User: How does a small protein grip a site that mixes a strand edge, aromatic rings and charges of both signs? The target is a peptidase S24/S26A/S26B/S26C domain-containing protein from unclassified Bdellovibrionales, and its partner is a 63-residue minibinder.

Target: MACGLFGIQEDHFESYQSLDERFIKNKTSTFFFEATGYSMEPMIFERDILIVDRAMTPVSGQIVVASVNGSFVCKTYIKKRDQVILRSENKKVKDLMVTGEIEMHLFGVVIGIYRKFPVFD

Starting binder: QPAQDLRFEFPRGSDNKEEMAEEFEAFMREIREKERRSGRSSASARRLLRQLEPLLAQLRAQQ

Predicted starting complex, target first:
Amino acid sequence: MACGLFGIQEDHFESYQSLDERFIKNKTSTFFFEATGYSMEPMIFERDILIVDRAMTPVSGQIVVASVNGSFVCKTYIKKRDQVILRSENKKVKDLMVTGEIEMHLFGVVIGIYRKFPVFD
Amino acid sequence: QPAQDLRFEFPRGSDNKEEMAEEFEAFMREIREKERRSGRSSASARRLLRQLEPLLAQLRAQQ
């Protein structure tokens, strides 16, 4: 007679949404990076996971992942006229001016982060 | 002055892994094309590609 109509019944799964569904619209262009170091503190901490969409073109002020001289970095992308600046959000870390001497390859736009807290025994 | 390094996280159980591998390969082609257009060998580009090639292979080896 009755189908499973109890209060926490998840039969149709409409009341549950995975984290992937909440953040990811383009699964094929979405990549994950673990942050190390402190250059984006206090916005991004070591061990945060960056959600990066490679299909997006950044606008000035967005956070990006790029390769700079062969190393992946996470910075705030600042476009001024004909120059790109990669800004560290930690004020103790200098901005990087992308000049002709610096080889930069944009990987994608950071659309979110997630951070897991320890679970104690 | 310390730089913030990033570590690529491989997807788990994704049914779109082949499409992700194609997008990752497209990034590597962008790097190669930039080097080719410059007409000069780039140690940074070669170093980056050497780091990325095993990651691409690992991505394609996963189901």

Advisor: It must pair backbones, cover nonpolar surface and accommodate those charges together. This binder lays a strand along target Phe32 to Thr36, while two helices cover target Phe31, Phe72 and Phe107. Every structure and outcome here is computed, with no experimental confirmation. Each candidate alters the running best binder, and its substitutions carry forward only if it improves on it.

User: Do valine in place of Leu6 and valine in place of Glu9 give the target a stronger predicted partner?

Advisor: Yes, a far stronger one in prediction, and it becomes the running best. On the binder's strand, Val6 touches less than leucine but keeps target Phe33 and Phe72. Val9 preserves the backbone bond to target Phe32 and removes a negative charge beside target Glu34. Relieved repulsion and valine's preference for extended backbones may both help, though neither substitution is isolated.

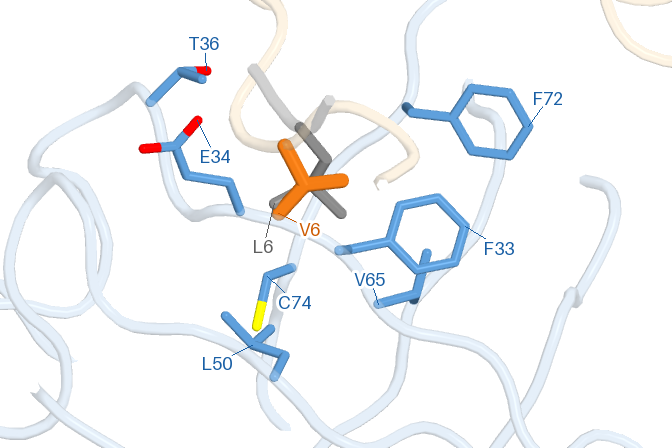
Valine in place of Leu6 near target Phe33 and Phe72, with the old side chain gray, the new one orange and target residues blue. In every panel, a dashed line is a polar contact in that particular model; a bond that most other predictions lack is treated as absent in the text.

User: Would you expect asparagine in place of Asp5 and alanine in place of Ser44 to destabilise the complex?

Advisor: No, stability likely stays about the same, so neither is kept. In the loop before the binder's strand, Asn5 holds target Thr36 but loses aspartate's bond to target Ser39 and salt bridge to target Lys75. On the second helix, Ala44 touches target Glu103 instead of hydrogen bonding. The contacts don't explain why these losses cost so little.

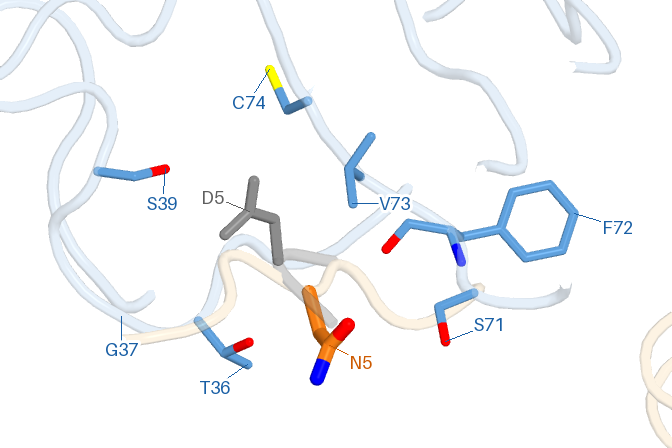
Asparagine in place of Asp5, near target Thr36 and Ser39.

User: With leucine in place of Val6, arginine in place of Val9 and leucine in place of Phe24, does predicted binding go down?

Advisor: Yes, it is predicted to fall. Leu6 regains its wider contacts and Arg9 pairs with target Glu34, but Leu24, on the first helix, loses target Phe107 and only grazes target Phe31. Losing that aromatic packing may outweigh the gains.

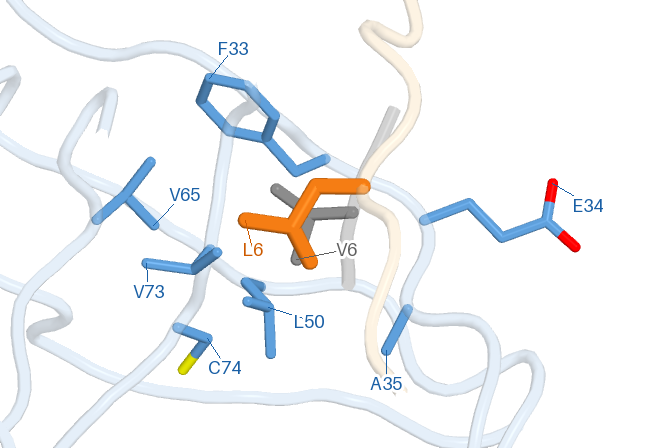
Leucine in place of Val6, near target Phe33, Leu50 and Val65.

User: Is the target expected to be bound less tightly with tyrosine in place of Phe8, glutamine in place of Met20 and lysine in place of Arg47?

Advisor: No, tighter binding is expected, making this the running best. Tyr8 keeps a ring against target Phe31 and Phe33. Gln20 still touches target Phe31 and adds a hydrogen bond to target Thr30's backbone, while Lys47 trades a bond to target Asn69 for contact with target Gly70. The new amide bond plausibly helps, but the credit belongs to the group.

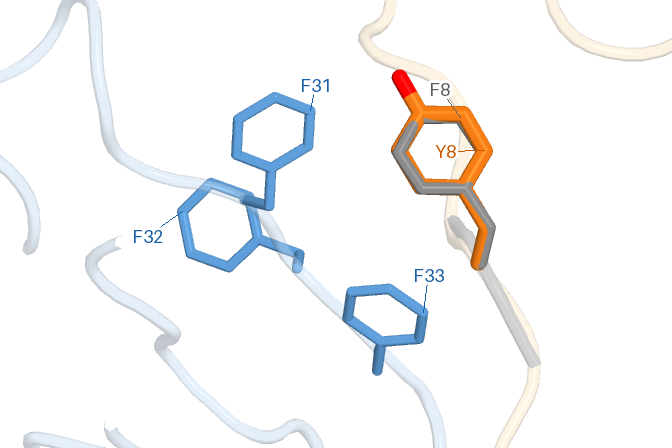
Tyrosine in place of Phe8, near target Phe31 and Phe33.

User: Do methionine in place of Asn16 and alanine in place of Ser44 make a stronger predicted partner?

Advisor: No, the prediction is about equivalent, and the running best stands. Met16, in a loop, rests more fully against target Lys27, apparently to little effect. Ala44 touches target Asn69 and Glu103 just as serine does.

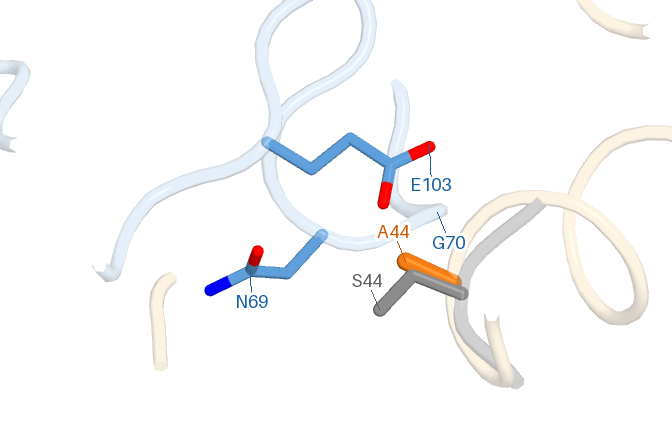
Alanine in place of Ser44, near target Asn69 and Glu103.

User: Would you expect tryptophan in place of Ala26 and glutamine in place of Leu52 to destabilise the complex?

Advisor: Yes, severe destabilisation is predicted. Ala26 skims target Arg54, whereas the bulky tryptophan finds no lasting partner. Gln52 still meets target Phe72, but a polar amide probably suits that ring less well than leucine's hydrocarbon.

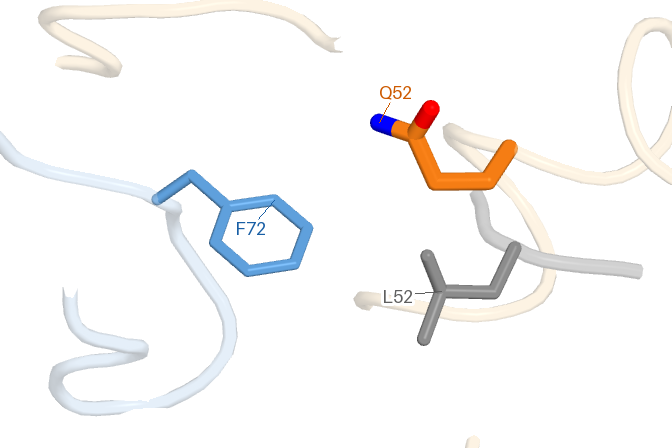
Glutamine in place of Leu52 beside target Phe72, with the old binder overlaid on the new pose.

User: Does modelled binding drop with asparagine in place of Gln1, tyrosine in place of Glu23 and asparagine in place of Lys47?

Advisor: Yes, modelled binding drops. Tyr23 lies against target Ser29, Phe31 and Arg54 but cannot replace glutamate's salt bridge to that arginine. Asn47 lets go of target Gly70. These losses seem to outweigh Asn1's new hydrogen bond to target Asn69.

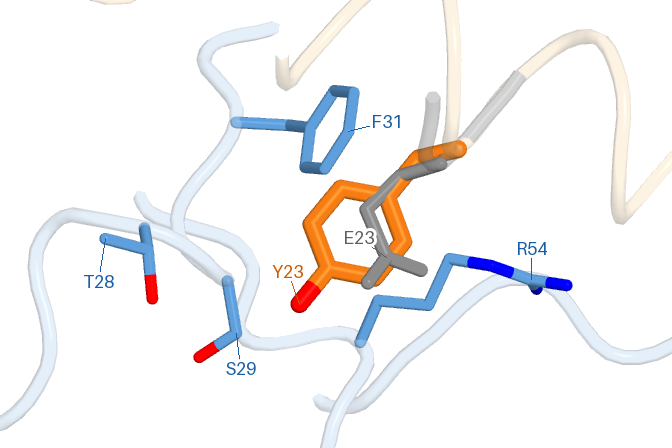
Tyrosine in place of Glu23, near target Ser29, Phe31 and Arg54.

User: Is a looser hold predicted with histidine in place of Gln4 and isoleucine in place of Val6?

Advisor: Yes, the predicted hold is looser. Binder position 4 exchanges contact with target Phe72 for a backbone hydrogen bond to target Thr36. Ile6 reaches target Val65 but leaves target Val73 and Cys74, so even one extra carbon may change how the strand sits.

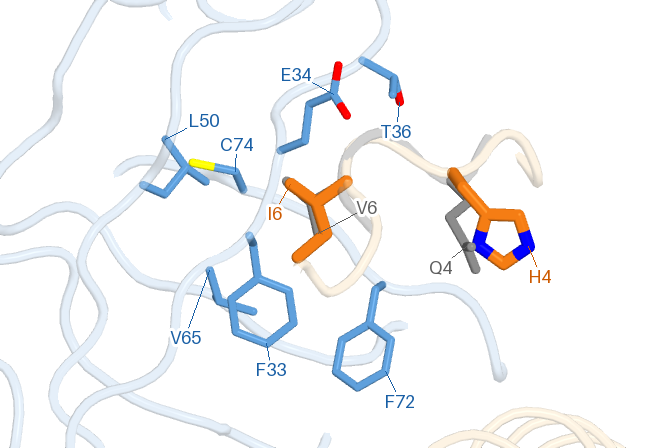
Isoleucine in place of Val6 and histidine in place of Gln4, near target Thr36, Val65 and Phe72.

User: Do leucine in place of Ala3, valine in place of Asp5 and glutamine in place of Asn16 yield a stronger computed partner?

Advisor: No, it is computed to be far weaker. Leu3 remains marginal, like alanine, and Gln16 settles against target Lys27. Val5 loses aspartate's whole network, including the backbone bonds to target Thr36 and Phe72. A branched, nonpolar residue probably fits this polar spot poorly.

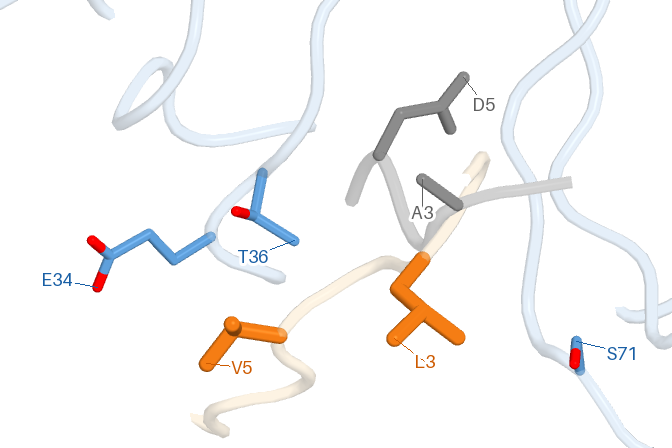
Valine in place of Asp5 and leucine in place of Ala3 near target Glu34 and Thr36, with the old binder overlaid on the new pose.

User: Would you expect a less stable complex with lysine in place of Pro2, leucine in place of Gln20 and serine in place of Glu23?

Advisor: Yes, a much less stable one is expected. Lys2 abandons proline's contacts with target Val68, Ser71 and Val73. Leu20 cannot hydrogen bond to target Thr30, and Ser23 reduces the salt bridge with target Arg54 to a hydrogen bond. Any of these could contribute.

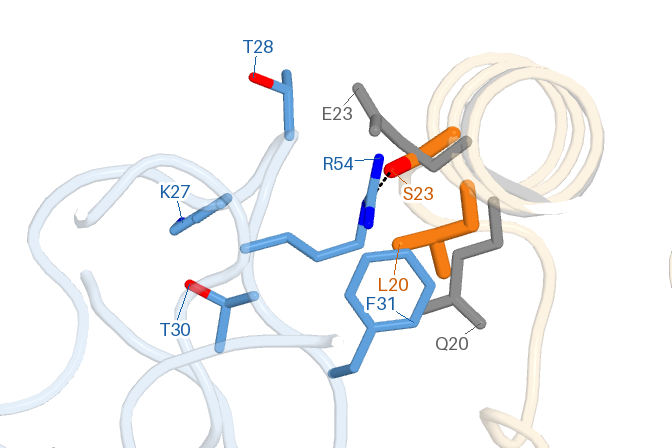
Serine in place of Glu23 and leucine in place of Gln20, near target Thr30, Phe31 and Arg54.

User: With glutamate in place of Val6, lysine in place of Glu23 and valine in place of Glu30, does predicted binding decline?

Advisor: Yes, predicted binding declines sharply, and the binder cannot be placed reliably. Judging only from the old contacts, Glu6 would bring charge against target Phe33 and Phe72, while target Arg54 would lose both acidic partners and face a positive lysine.

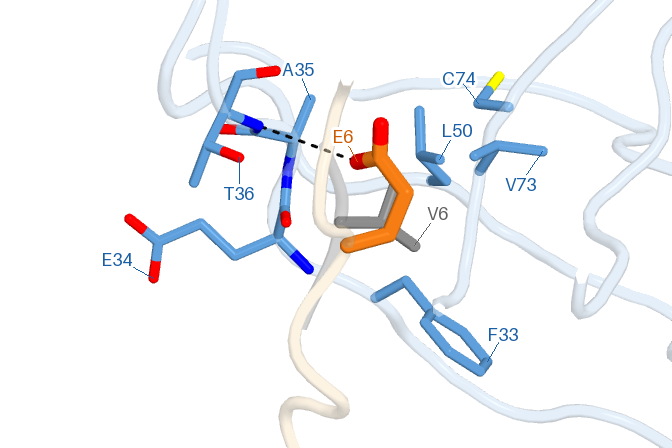
Glutamate in place of Val6, with target Phe33, Val73 and Cys74.

User: Is the target expected to be held less tightly with methionine in place of Pro2 and asparagine in place of Glu23?

Advisor: Yes, less tightly in prediction. Met2 keeps proline's contacts and adds target Leu96. Asn23 hydrogen bonds to target Arg54 but lacks glutamate's charge, again suggesting that the salt bridge matters.

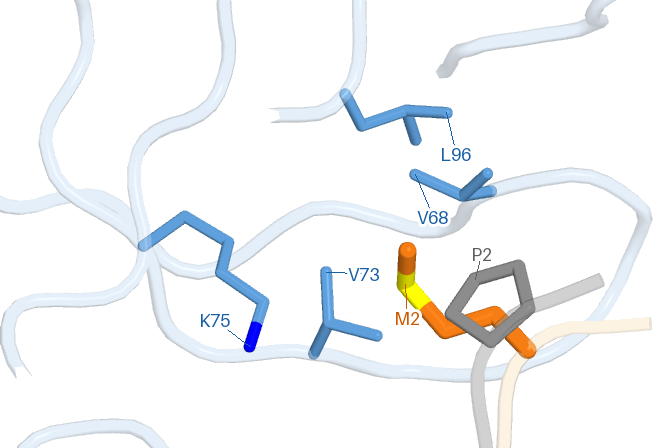
Methionine in place of Pro2, near target Val68, Val73 and Leu96.

User: Do glycine in place of Asp5 and threonine in place of Ala45 give a stronger modelled partner?

Advisor: No, it is modelled as weaker. Thr45 hydrogen bonds to target Glu103, which alanine only brushes. Gly5 retains target Thr36 but loses target Ser39, Phe72 and Lys75. Asparagine loses those too without an overall penalty, so glycine's flexibility may be the difference.

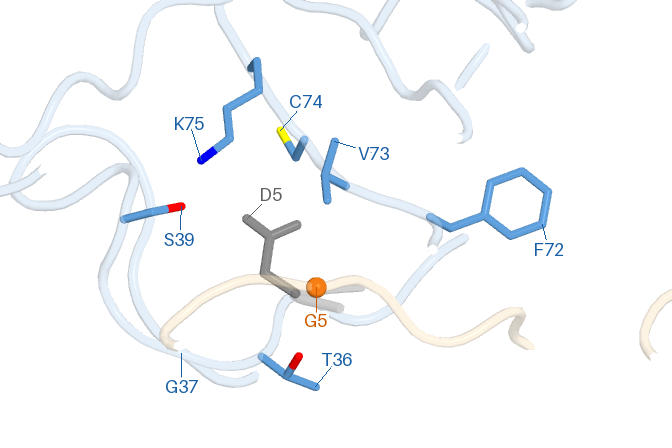
Glycine in place of Asp5, near target Thr36, Ser39 and Lys75.

User: Would you expect arginine in place of Tyr8, aspartate in place of Glu30 and methionine in place of Ala45 to destabilise the complex?

Advisor: Yes, the predicted loss is large. Arg8 leaves target Phe31 and Phe33 for target Glu34, and binder Phe10 now pairs with target Phe32, suggesting that the strand slips out of register. The shorter Asp30 loses the salt bridge to target Arg54, and Met45 makes no consistent contact.

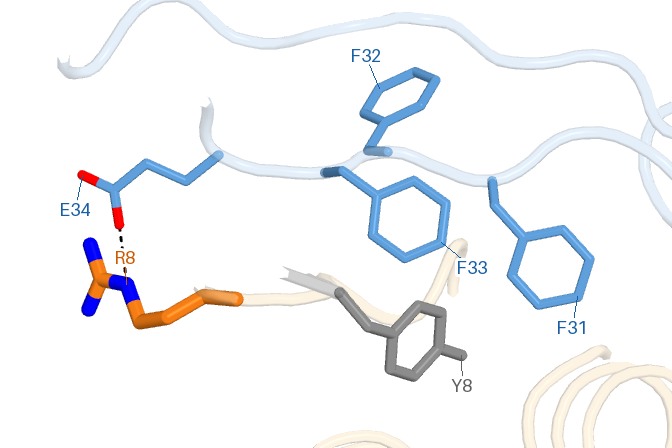
Arginine in place of Tyr8, near target Phe31, Phe33 and Glu34.

User: Does computed binding go down with lysine in place of Pro2, phenylalanine in place of Gln4 and arginine in place of Ile31?

Advisor: Yes, computed binding falls steeply, with no trustworthy arrangement of the complex. Beforehand, Pro2 touches target Val68 and Val73, Gln4 touches target Phe72, and Ile31 touches target His105. Long, charged chains may suit the proline and isoleucine sites badly, but the cause is unresolved.

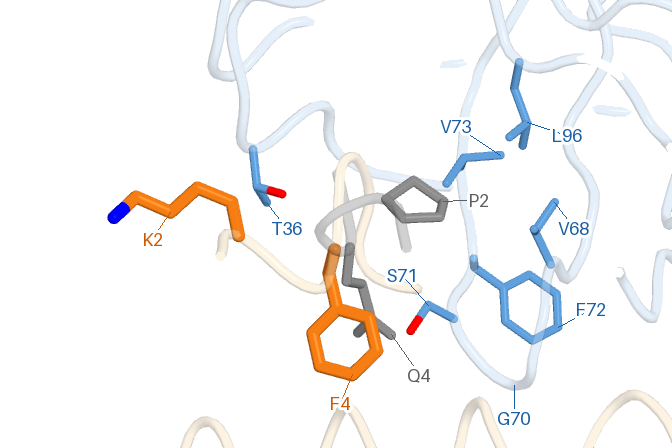
Phenylalanine in place of Gln4 and lysine in place of Pro2, with target Val68, Phe72 and Val73.

User: Will the predicted grip loosen with tyrosine in place of Asp5 and tyrosine in place of Val9?

Advisor: Yes, the predicted grip is far looser. Tyr5 keeps a backbone bond to target Thr36 but forfeits aspartate's other polar links. Tyr9 stays paired with target Phe32 while exchanging target Glu34 for Ile49. Binder Val6 also loses contacts, so the bulky rings may unseat the strand.

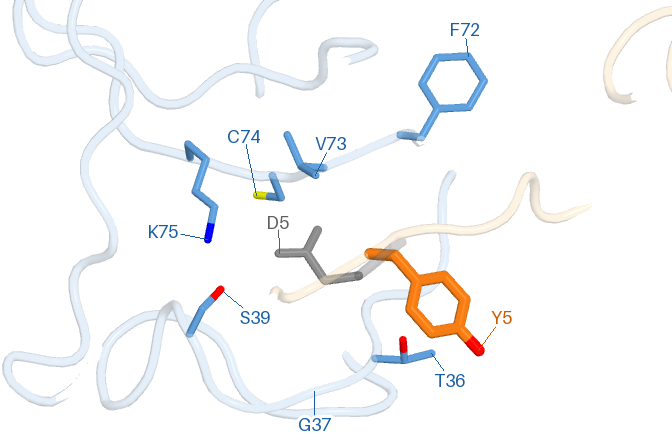
Tyrosine in place of Asp5, near target Thr36, Ser39 and Lys75.

User: Do glutamate in place of Ala26, alanine in place of Ser44 and isoleucine in place of Leu48 make a stronger predicted partner?

Advisor: Yes, it is predicted to be stronger and becomes the running best. Ile48 keeps target Ser67 and Phe72 and adds target Gly70. Glu26, like alanine, only skims target Arg54, though it may attract it electrostatically. Ala44 keeps serine's contacts and also appears in two level candidates, so the other substitutions seem likelier contributors.

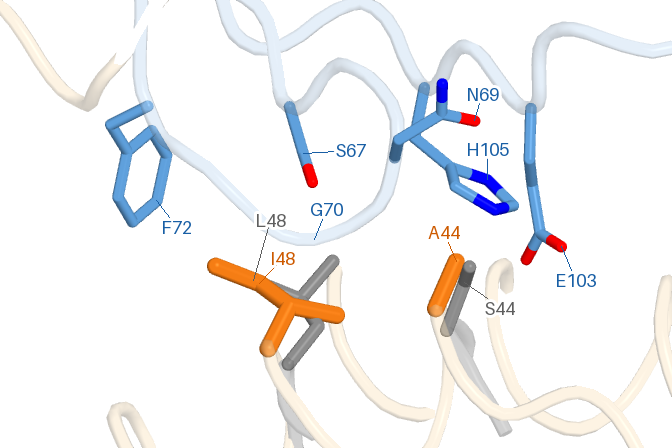
Isoleucine in place of Leu48 and alanine in place of Ser44, near target Ser67, Gly70, Phe72 and Glu103.

User: Would you expect isoleucine in place of Pro2, leucine in place of Glu19 and aspartate in place of Lys34 to destabilise the complex?

Advisor: No, predicted stability is about level, so none is kept. Ile2 adds target Val68, Asn69 and Ser71 to proline's contact with target Leu96, and Leu19 still touches target Thr28. Asp34 hydrogen bonds to target His105 but loses lysine's bond to target Met104's backbone. Gains and losses may cancel.

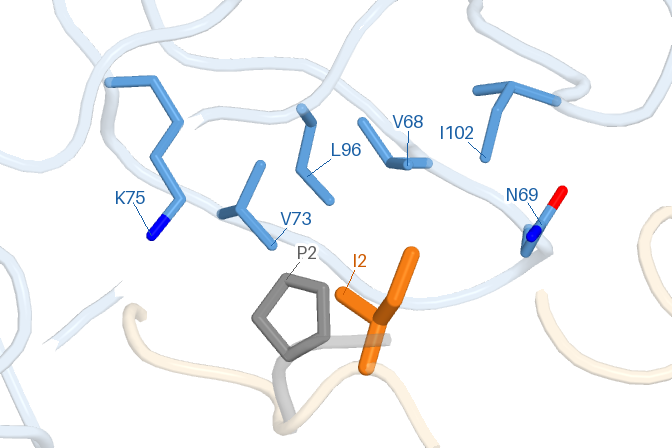
Isoleucine in place of Pro2, near target Val68, Asn69 and Leu96.

User: Which design is best overall, and what does this target want?

Advisor: The best is the candidate adding Glu26, Ala44 and Ile48 to the earlier Val6, Val9, Tyr8, Gln20 and Lys47. It is predicted to be far better than the start, with a confidently modelled interface.

Final binder: QPAQDVRYVFPRGSDNKEEQAEEFEEFMREIREKERRSGRSSAAARKILRQLEPLLAQLRAQQ

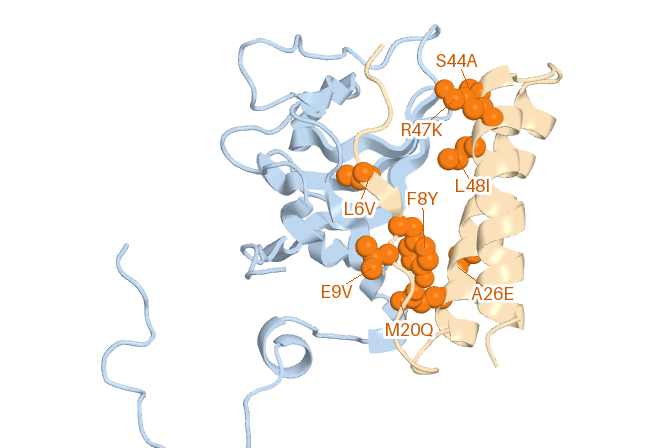
The whole final complex, with the target pale blue, the binder pale orange and side chains that differ from the start as orange spheres.

Because substitutions come in groups, preferences at single positions are inferences. The predictions favor a binder strand paired along target Phe32 to Thr36, with compact nonpolar side chains at 6 and 9 and an aromatic ring at 8 against target Phe31 and Phe33. Just before it, position 5 suits a short polar residue, aspartate or asparagine.

On the binder's helices, they favor hydrophobic cover: Phe24 on target Phe31 and Phe107, Ile31 on target His105, and Ile48 and Leu52 on target Phe72. Binder Phe27 spans that surface too, though it is never varied. Around it, they favor Gln20 bonding to the target backbone and glutamates at 23 and 30 facing target Arg54.

They disfavor designs that put charge at binder positions 6, 8 or 31, put valine, tyrosine or glycine at 5, or strip target Arg54 of its acidic partners. Extra peripheral contacts alone are no assurance of better predicted binding.